Ranking nanobody variants against a Paraglaciecola NIPSNAP domain

This site on a NIPSNAP domain-containing protein from Paraglaciecola poses a mixed chemical problem. Its helices and strands present aromatic and branched hydrophobic side chains close to arginines and lysines, and covering greasy surface can mean stripping water from the charges beside it. Everything said here about structures and binding was predicted by computation rather than measured.

Target sequence: MRQLIKTSLLCLSLTLLSNVQADEIKNKVYELRTYHTNEGKLPALQTRFREHTHAIFTRLGMKVIAYWTPTQEPNASNTLIYIIEHDSEEDAKQKWQTFIKDPQWVEAYQASIKDGKLVKSIDVVFMQATDYSPPL

Starting nanobody: QLQLVESGGGLVQAGGSMRLSCAASGSISGYEMGWHRQAPGKQRELVAAITDRGTDYDDSVKGRFTISRDNTKNTVYLQMNSLKVEDTAVYYCARAPLYADSWDYWGQGTQVTVSS

Predicted complex (target, then binder):
Amino acid sequence: MRQLIKTSLLCLSLTLLSNVQADEIKNKVYELRTYHTNEGKLPALQTRFREHTHAIFTRLGMKVIAYWTPTQEPNASNTLIYIIEHDSEEDAKQKWQTFIKDPQWVEAYQASIKDGKLVKSIDVVFMQATDYSPPL
Amino acid sequence: QLQLVESGGGLVQAGGSMRLSCAASGSISGYEMGWHRQAPGKQRELVAAITDRGTDYDDSVKGRFTISRDNTKNTVYLQMNSLKVEDTAVYYCARAPLYADSWDYWGQGTQVTVSS
Repeated sequence: MRQLIKTSLLCLSLTLLSNVQADEIKNKVYELRTYHTNEGKLPALQTRFREHTHAIFTRLGMKVIAYWTPTQEPNASNTLIYIIEHDSEEDAKQKWQTFIKDPQWVEAYQASIKDGKLVKSIDVVFMQATDYSPPL
Repeated sequence: QLQLVESGGGLVQAGGSMRLSCAASGSISGYEMGWHRQAPGKQRELVAAITDRGTDYDDSVKGRFTISRDNTKNTVYLQMNSLKVEDTAVYYCARAPLYADSWDYWGQGTQVTVSS
């Protein structure tokens, strides 16, 4: 009786792990965000991300893959690019709604725009991995 | 899809007044609302914005223009007084989520022409 109970629990645990891994892979989405700044505002935007935004993303469970700037002008002086990994598009929506109401974000945003808005526009693309993509 | 429809544009003499309206097909409560304008050959520029915390204006219109809203009617207004020829533009209403960096919905625009 003791060995049969141990064997059943082990099989159930392995089955649950396999299902969780399969669901997580199928459900992951990636959000590509391209910020176009107002003239001369990229340094201030990067400071807001460095000092506030990234830490707030992390605290709220918004996983950023990386941040980039283009290497060639004119976009090198006015463009910030990053990718967020989400569990789903619904997860992204809920986390963004939480983010824009977060008191630390509200304070950081208000401080950053005292001399005018930083961002002219944002391009957003939701993406999913192809079956040939290397692991992230 | 939220729709924004501007109205109230037209021809007005310099020194005159005009009121623009922007009717939204959904709630504007809890959003930032803004009026932008684009003159021929120029970039679109923010003229006035309103949130729950207050209003903000471009320096070129301070003291002459007033943004307001009625959340129960889902309508935003721009009262324009002491109009100048330089105020001639297409005026657009826009919405942004509160504390977001960009405007997510735009109206089609209404022409304002100020004659000397």

Numbering is sequential along each chain and follows no antibody scheme. In the starting complex, binder Glu32 in CDR1 formed a salt bridge with target Lys117, which also lay against framework Leu46. CDR3 supplied the rest of the interface through Pro97, Tyr99, Asp101 and Ser102. Each mutant was made from, and compared with, the best design up to that point, called the parent.

1. In terms of predicted binding, P97L made the nanobody far inferior to the parent. Pro97 in CDR3 had rested against target Ile100, and with leucine there the binder could not be placed reliably on the target. Leucine is also hydrophobic, so the loss may reflect the way proline's ring restricts the backbone and shapes the loop.

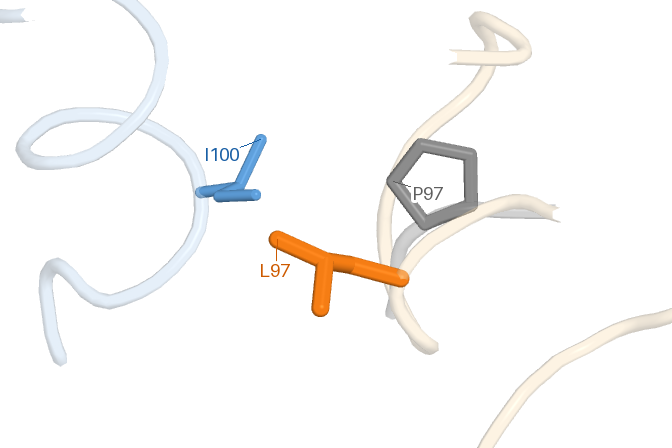
P97L beside target Ile100, with the old side chain in gray, the new one in orange and the target in blue. These views use one predicted model apiece and draw its polar contacts as dashes; some don't hold up in repeat predictions, and the text doesn't count them.

2. Per the model, Y99L probably lowered affinity by a large margin. Tyr99 in CDR3 had made a backbone hydrogen bond to target Trp105 and lain along helical Val106, Tyr109 and Gln110. The mutant gave no trustworthy complex. Leucine lacks both the flat ring and the polar tip of tyrosine, and either might matter against this helix.

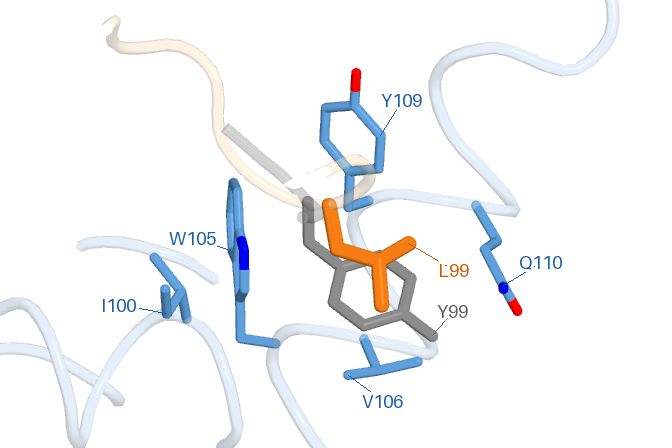
Y99L with target Ile100, Trp105, Val106, Tyr109 and Gln110.

3. The L98Q+D101E mutant was predicted to be a stronger binder than the parent, and it became the new parent. In CDR3, Gln98 only grazed target Ile100, as leucine had. Glu101 kept the salt bridge to target Arg48 and the contact with Val119 while also reaching Tyr109, although binder Ser102 eased away from target Ile122. Glutamate's extra methylene plausibly added packing without sacrificing the charge pair, but neither edit was tested alone, so the credit belongs to the pair.

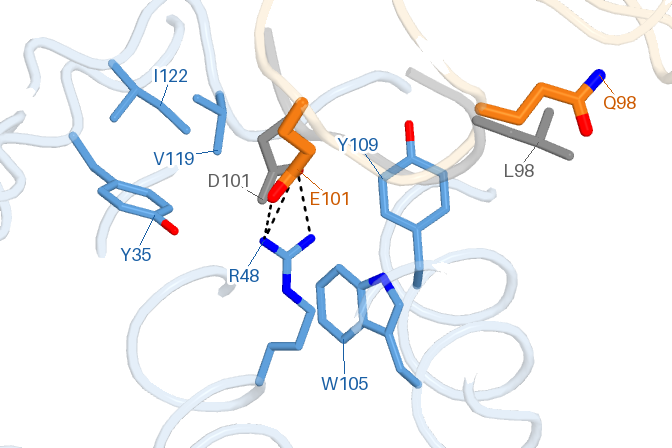
L98Q+D101E with target Tyr35, Arg48, Trp105, Tyr109, Val119 and Ile122.

4. For A100S, the computed consequence for complex formation was a large gain, and the edit was carried forward. The contacts did not explain it, since alanine and serine at this CDR3 position both just brushed target Ile100 and Ile122. A small hydroxyl could help to organize or solvate the loop, but that is a guess.

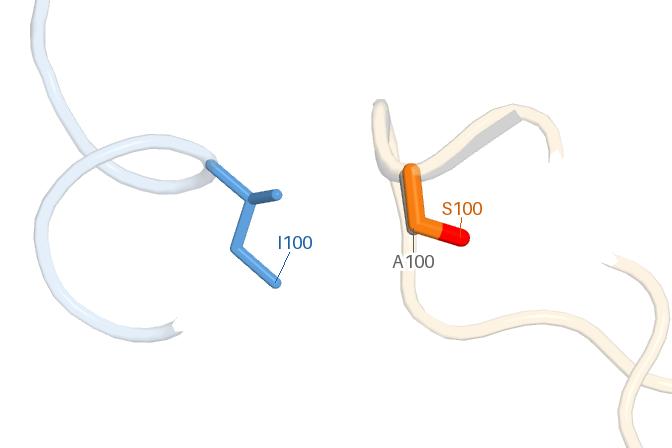
A100S next to target Ile100.

5. As far as modelled binding went, E101F left the nanobody far inferior to the parent. Binder Glu101 had paired with target Arg48 while leaning on Tyr109 and Val119, and with phenylalanine no dependable binding geometry emerged. A ring might seem to suit those two neighbors, but it is bulkier and offers the arginine no negative charge.

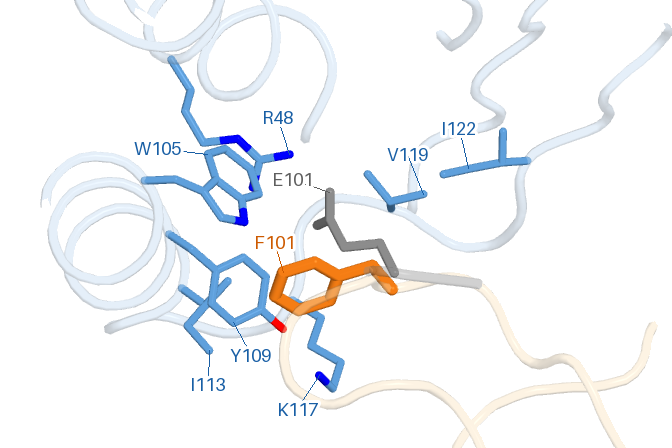
E101F laid onto the parent's pose, near target Arg48, Trp105, Tyr109 and Val119.

6. According to the model, S102R probably boosted affinity, and this mutant took over as parent. Ser102 in CDR3 had scarcely reached target Ile122, whereas arginine lay across both Ile122 and Val124 on the strand. With no new salt bridge in evidence, the likely benefit was nonpolar contact from the hydrocarbon portion of the side chain.

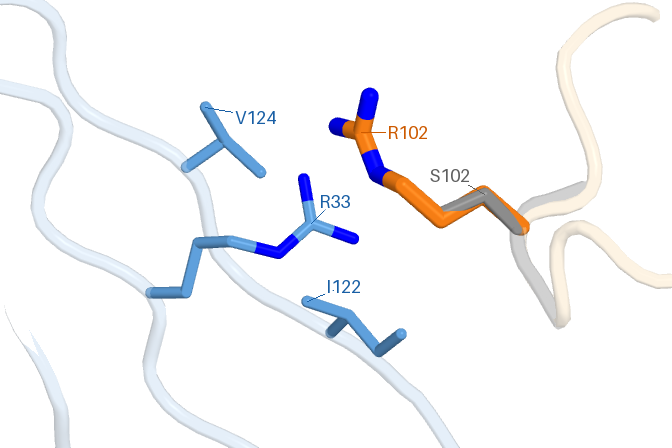
S102R with target Arg33, Ile122 and Val124.

7. The D56G mutant was computed to be a much weaker binder than the parent. Asp56 in CDR2 had only skimmed target Gly116 and Lys117, and glycine made marginal contact with Ile113 instead. Elsewhere, binder Glu32 and Thr51 gained hydrogen bonds to target Tyr109 and Gln110, respectively, and binder Ala49 met Lys117. Those added contacts did not account for a loss. Perhaps glycine loosened CDR2, or the aspartate's charge had been useful near the lysine.

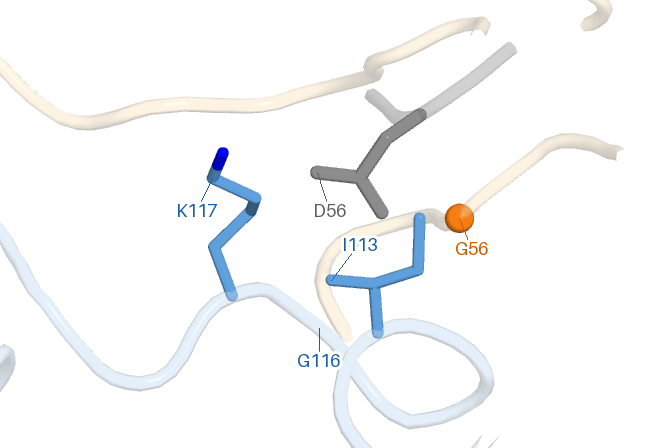
D56G with target Ile113, Gly116 and Lys117.

8. S100V+E101S brought a large predicted loss in complex formation. In the parent, Ser100 had lightly touched target Ile100 and Ile122, while Glu101 had engaged Arg48, Tyr109 and Val119. The mutant found no convincing position on the target. Removal of the salt bridge was an obvious suspect, but a branched valine might also have disturbed the loop, and the two effects could not be separated.

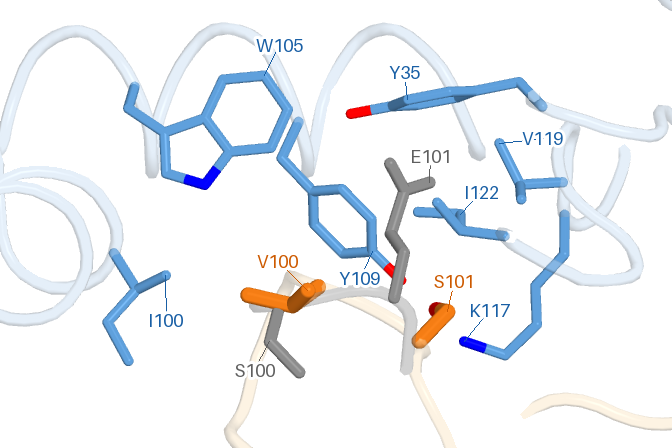
S100V+E101S laid onto the parent's pose, near target Ile100, Tyr109, Val119 and Ile122.

9. In terms of expected binding, R102V put the nanobody about on par with the parent, which kept its arginine. Valine held the contact with target Ile122 but not Val124, and binder Asp56 settled against target Lys117. A short hydrophobic side chain apparently sufficed, suggesting that positive charge was not essential here.

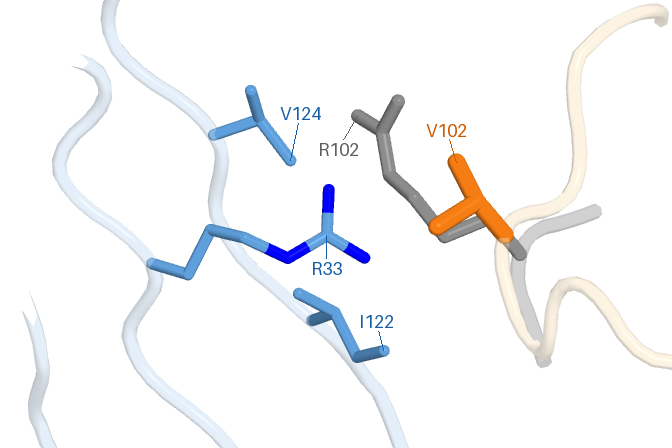
R102V with target Arg33, Ile122 and Val124.

10. Per the model, Y99V probably cut affinity sharply. Valine retained the backbone hydrogen bond to target Trp105 and the contact with Tyr109, but traded Val106 for packing against Ile100 and Trp105. Binder Arg102 gained a hydrogen bond to the backbone of target Ile122, while binder Leu46 lost touch with Lys117. The contacts alone did not explain so large a drop, though a short branched residue may have seated the loop differently.

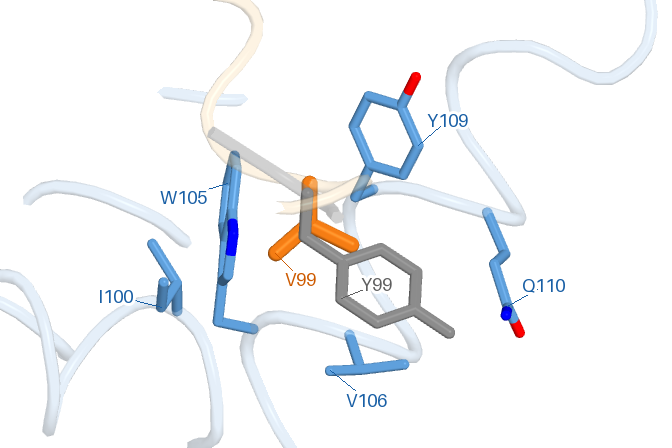
Y99V with target Ile100, Trp105, Val106, Tyr109 and Gln110.

11. The E32D mutant was a weaker predicted binder than the parent. Glu32 in CDR1 had formed the salt bridge to target Lys117, but aspartate made no lasting contact with the target, and binder Leu46 also came away from that lysine. The charge was unchanged, so reach was the likely issue, as aspartate is one methylene shorter.

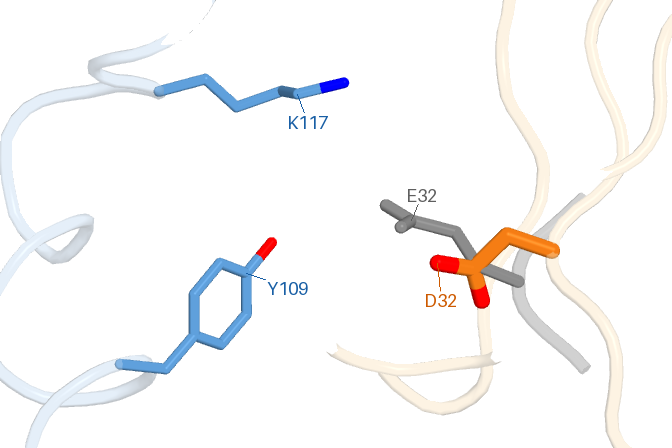
E32D with target Tyr109 and Lys117.

12. The modelled consequence of E101Y for complex formation was a large loss. Where glutamate had bridged to target Arg48 and touched Tyr109 and Val119, tyrosine yielded no reliable bound arrangement. It fared like phenylalanine, suggesting that a neutral hydroxyl on a bulky ring could not stand in for a carboxylate.

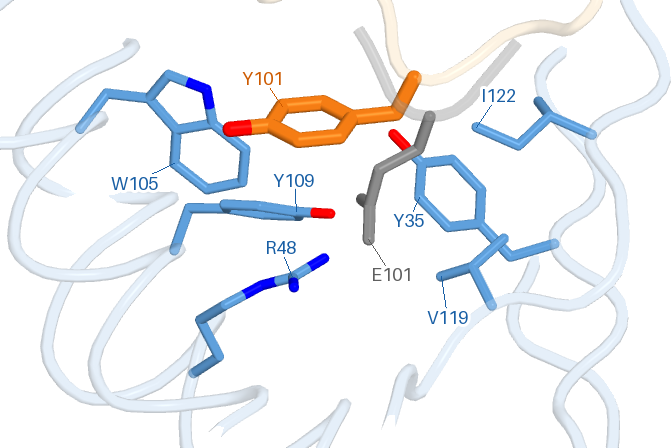
E101Y laid onto the parent's pose, near target Tyr35, Arg48, Tyr109 and Val119.

13. For predicted binding, E32D+R102M made the nanobody far inferior to the parent. Binder Asp32 again had no steady partner, and Leu46 again lost target Lys117, while Met102 covered target Ile122 and Val124 as arginine had. The drop exceeded that for E32D alone, hinting that methionine added a cost in this background, although its contacts showed no reason why.

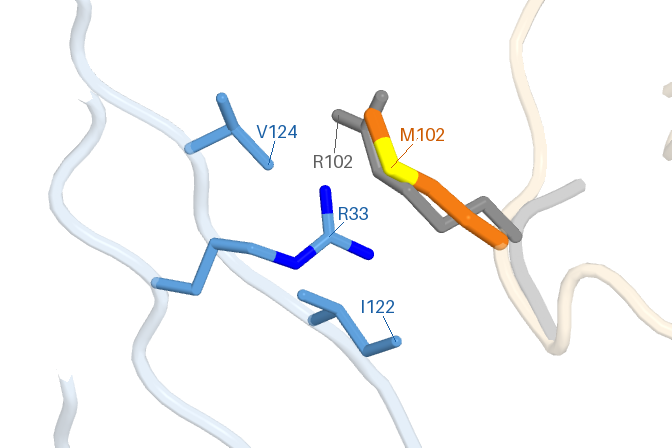
The R102M edit of this mutant, with target Arg33, Ile122 and Val124.

14. By the model's estimate, R102L probably did little to alter affinity, and the parent stayed. Leucine spanned target Ile122 and Val124 just as arginine had. Together with the valine result, this supported the idea that the position mainly supplied nonpolar contact with the strand.

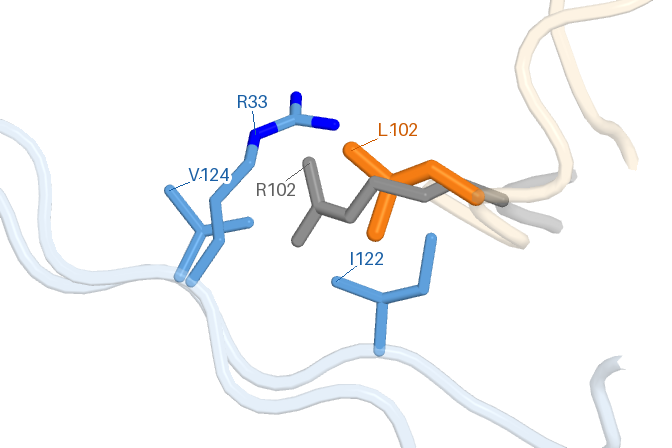
R102L with target Arg33, Ile122 and Val124.

15. The E101L mutant was predicted to be a far weaker binder than the parent, and no well-defined complex emerged. Leucine could in principle have replaced glutamate's packing against target Tyr109 and Val119, but not its salt bridge to Arg48. Since a smaller hydrophobe fared as poorly as the aromatics, the missing charge looked a better explanation than ring bulk.

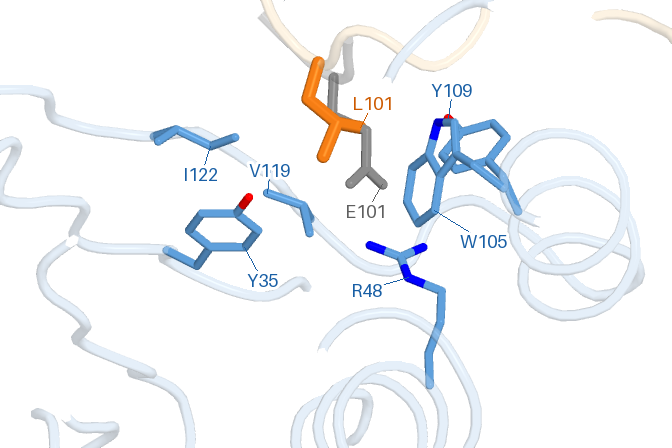
E101L with target Tyr35, Arg48, Trp105, Tyr109, Val119 and Ile122.

16. For Y99N, the computed effect on complex formation was a loss, though a milder one than with leucine or valine. Asparagine kept the backbone hydrogen bond to target Trp105 and the contact with Tyr109, gave up Val106, and hydrogen-bonded to Gln110. Binder Arg53 and Pro97 also gained contacts with target Gln110 and Ile100, respectively. A flat, polar amide may have partly made up for the missing tyrosine.

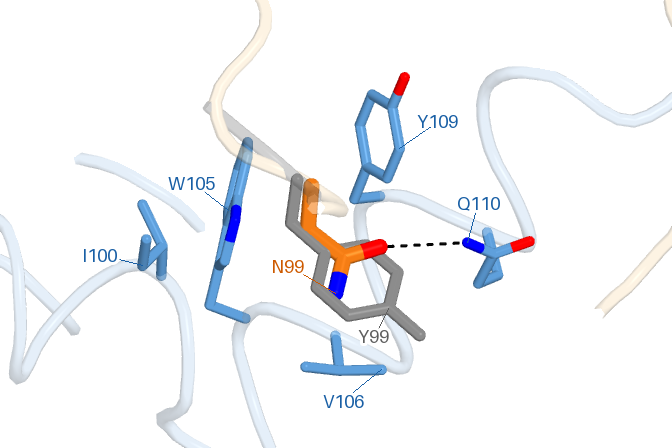
Y99N with target Ile100, Trp105, Val106, Tyr109 and Gln110.

The best design overall was mutant 6, carrying L98Q+A100S+D101E+S102R. It ranked far above the start in predicted binding, and its interface was modelled with confidence. Alongside the contacts of binder Glu32, Leu46, Tyr99, Glu101 and Arg102, it showed a hydrogen bond from framework Gln43 to target Lys120.

Final sequence: QLQLVESGGGLVQAGGSMRLSCAASGSISGYEMGWHRQAPGKQRELVAAITDRGTDYDDSVKGRFTISRDNTKNTVYLQMNSLKVEDTAVYYCARAPQYSERWDYWGQGTQVTVSS

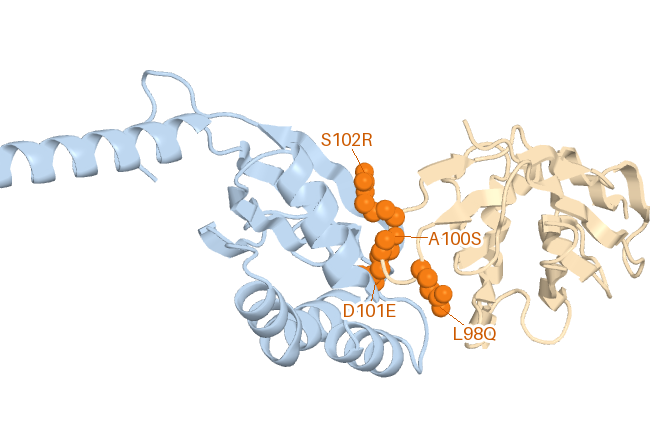
The whole final complex, with the target in pale blue, the binder in pale orange and the side chains that differ from the start as orange spheres.

For this target, the predictions favored a binder that met the basic residues with long acidic side chains: Glu32 for target Lys117, and Glu101 for target Arg48, with additional packing against Tyr109 and Val119. They preferred tyrosine at binder position 99 along the target helix, and arginine, leucine or valine at 102 over target Ile122. Binder Pro97, Ser100 and Asp56 were also favored despite modest direct contact, possibly because they influenced loop shape. The edits to avoid were shortening Glu32, replacing the acid at 101 with a neutral residue, putting an aliphatic side chain at 99, and introducing leucine at 97 or glycine at 56.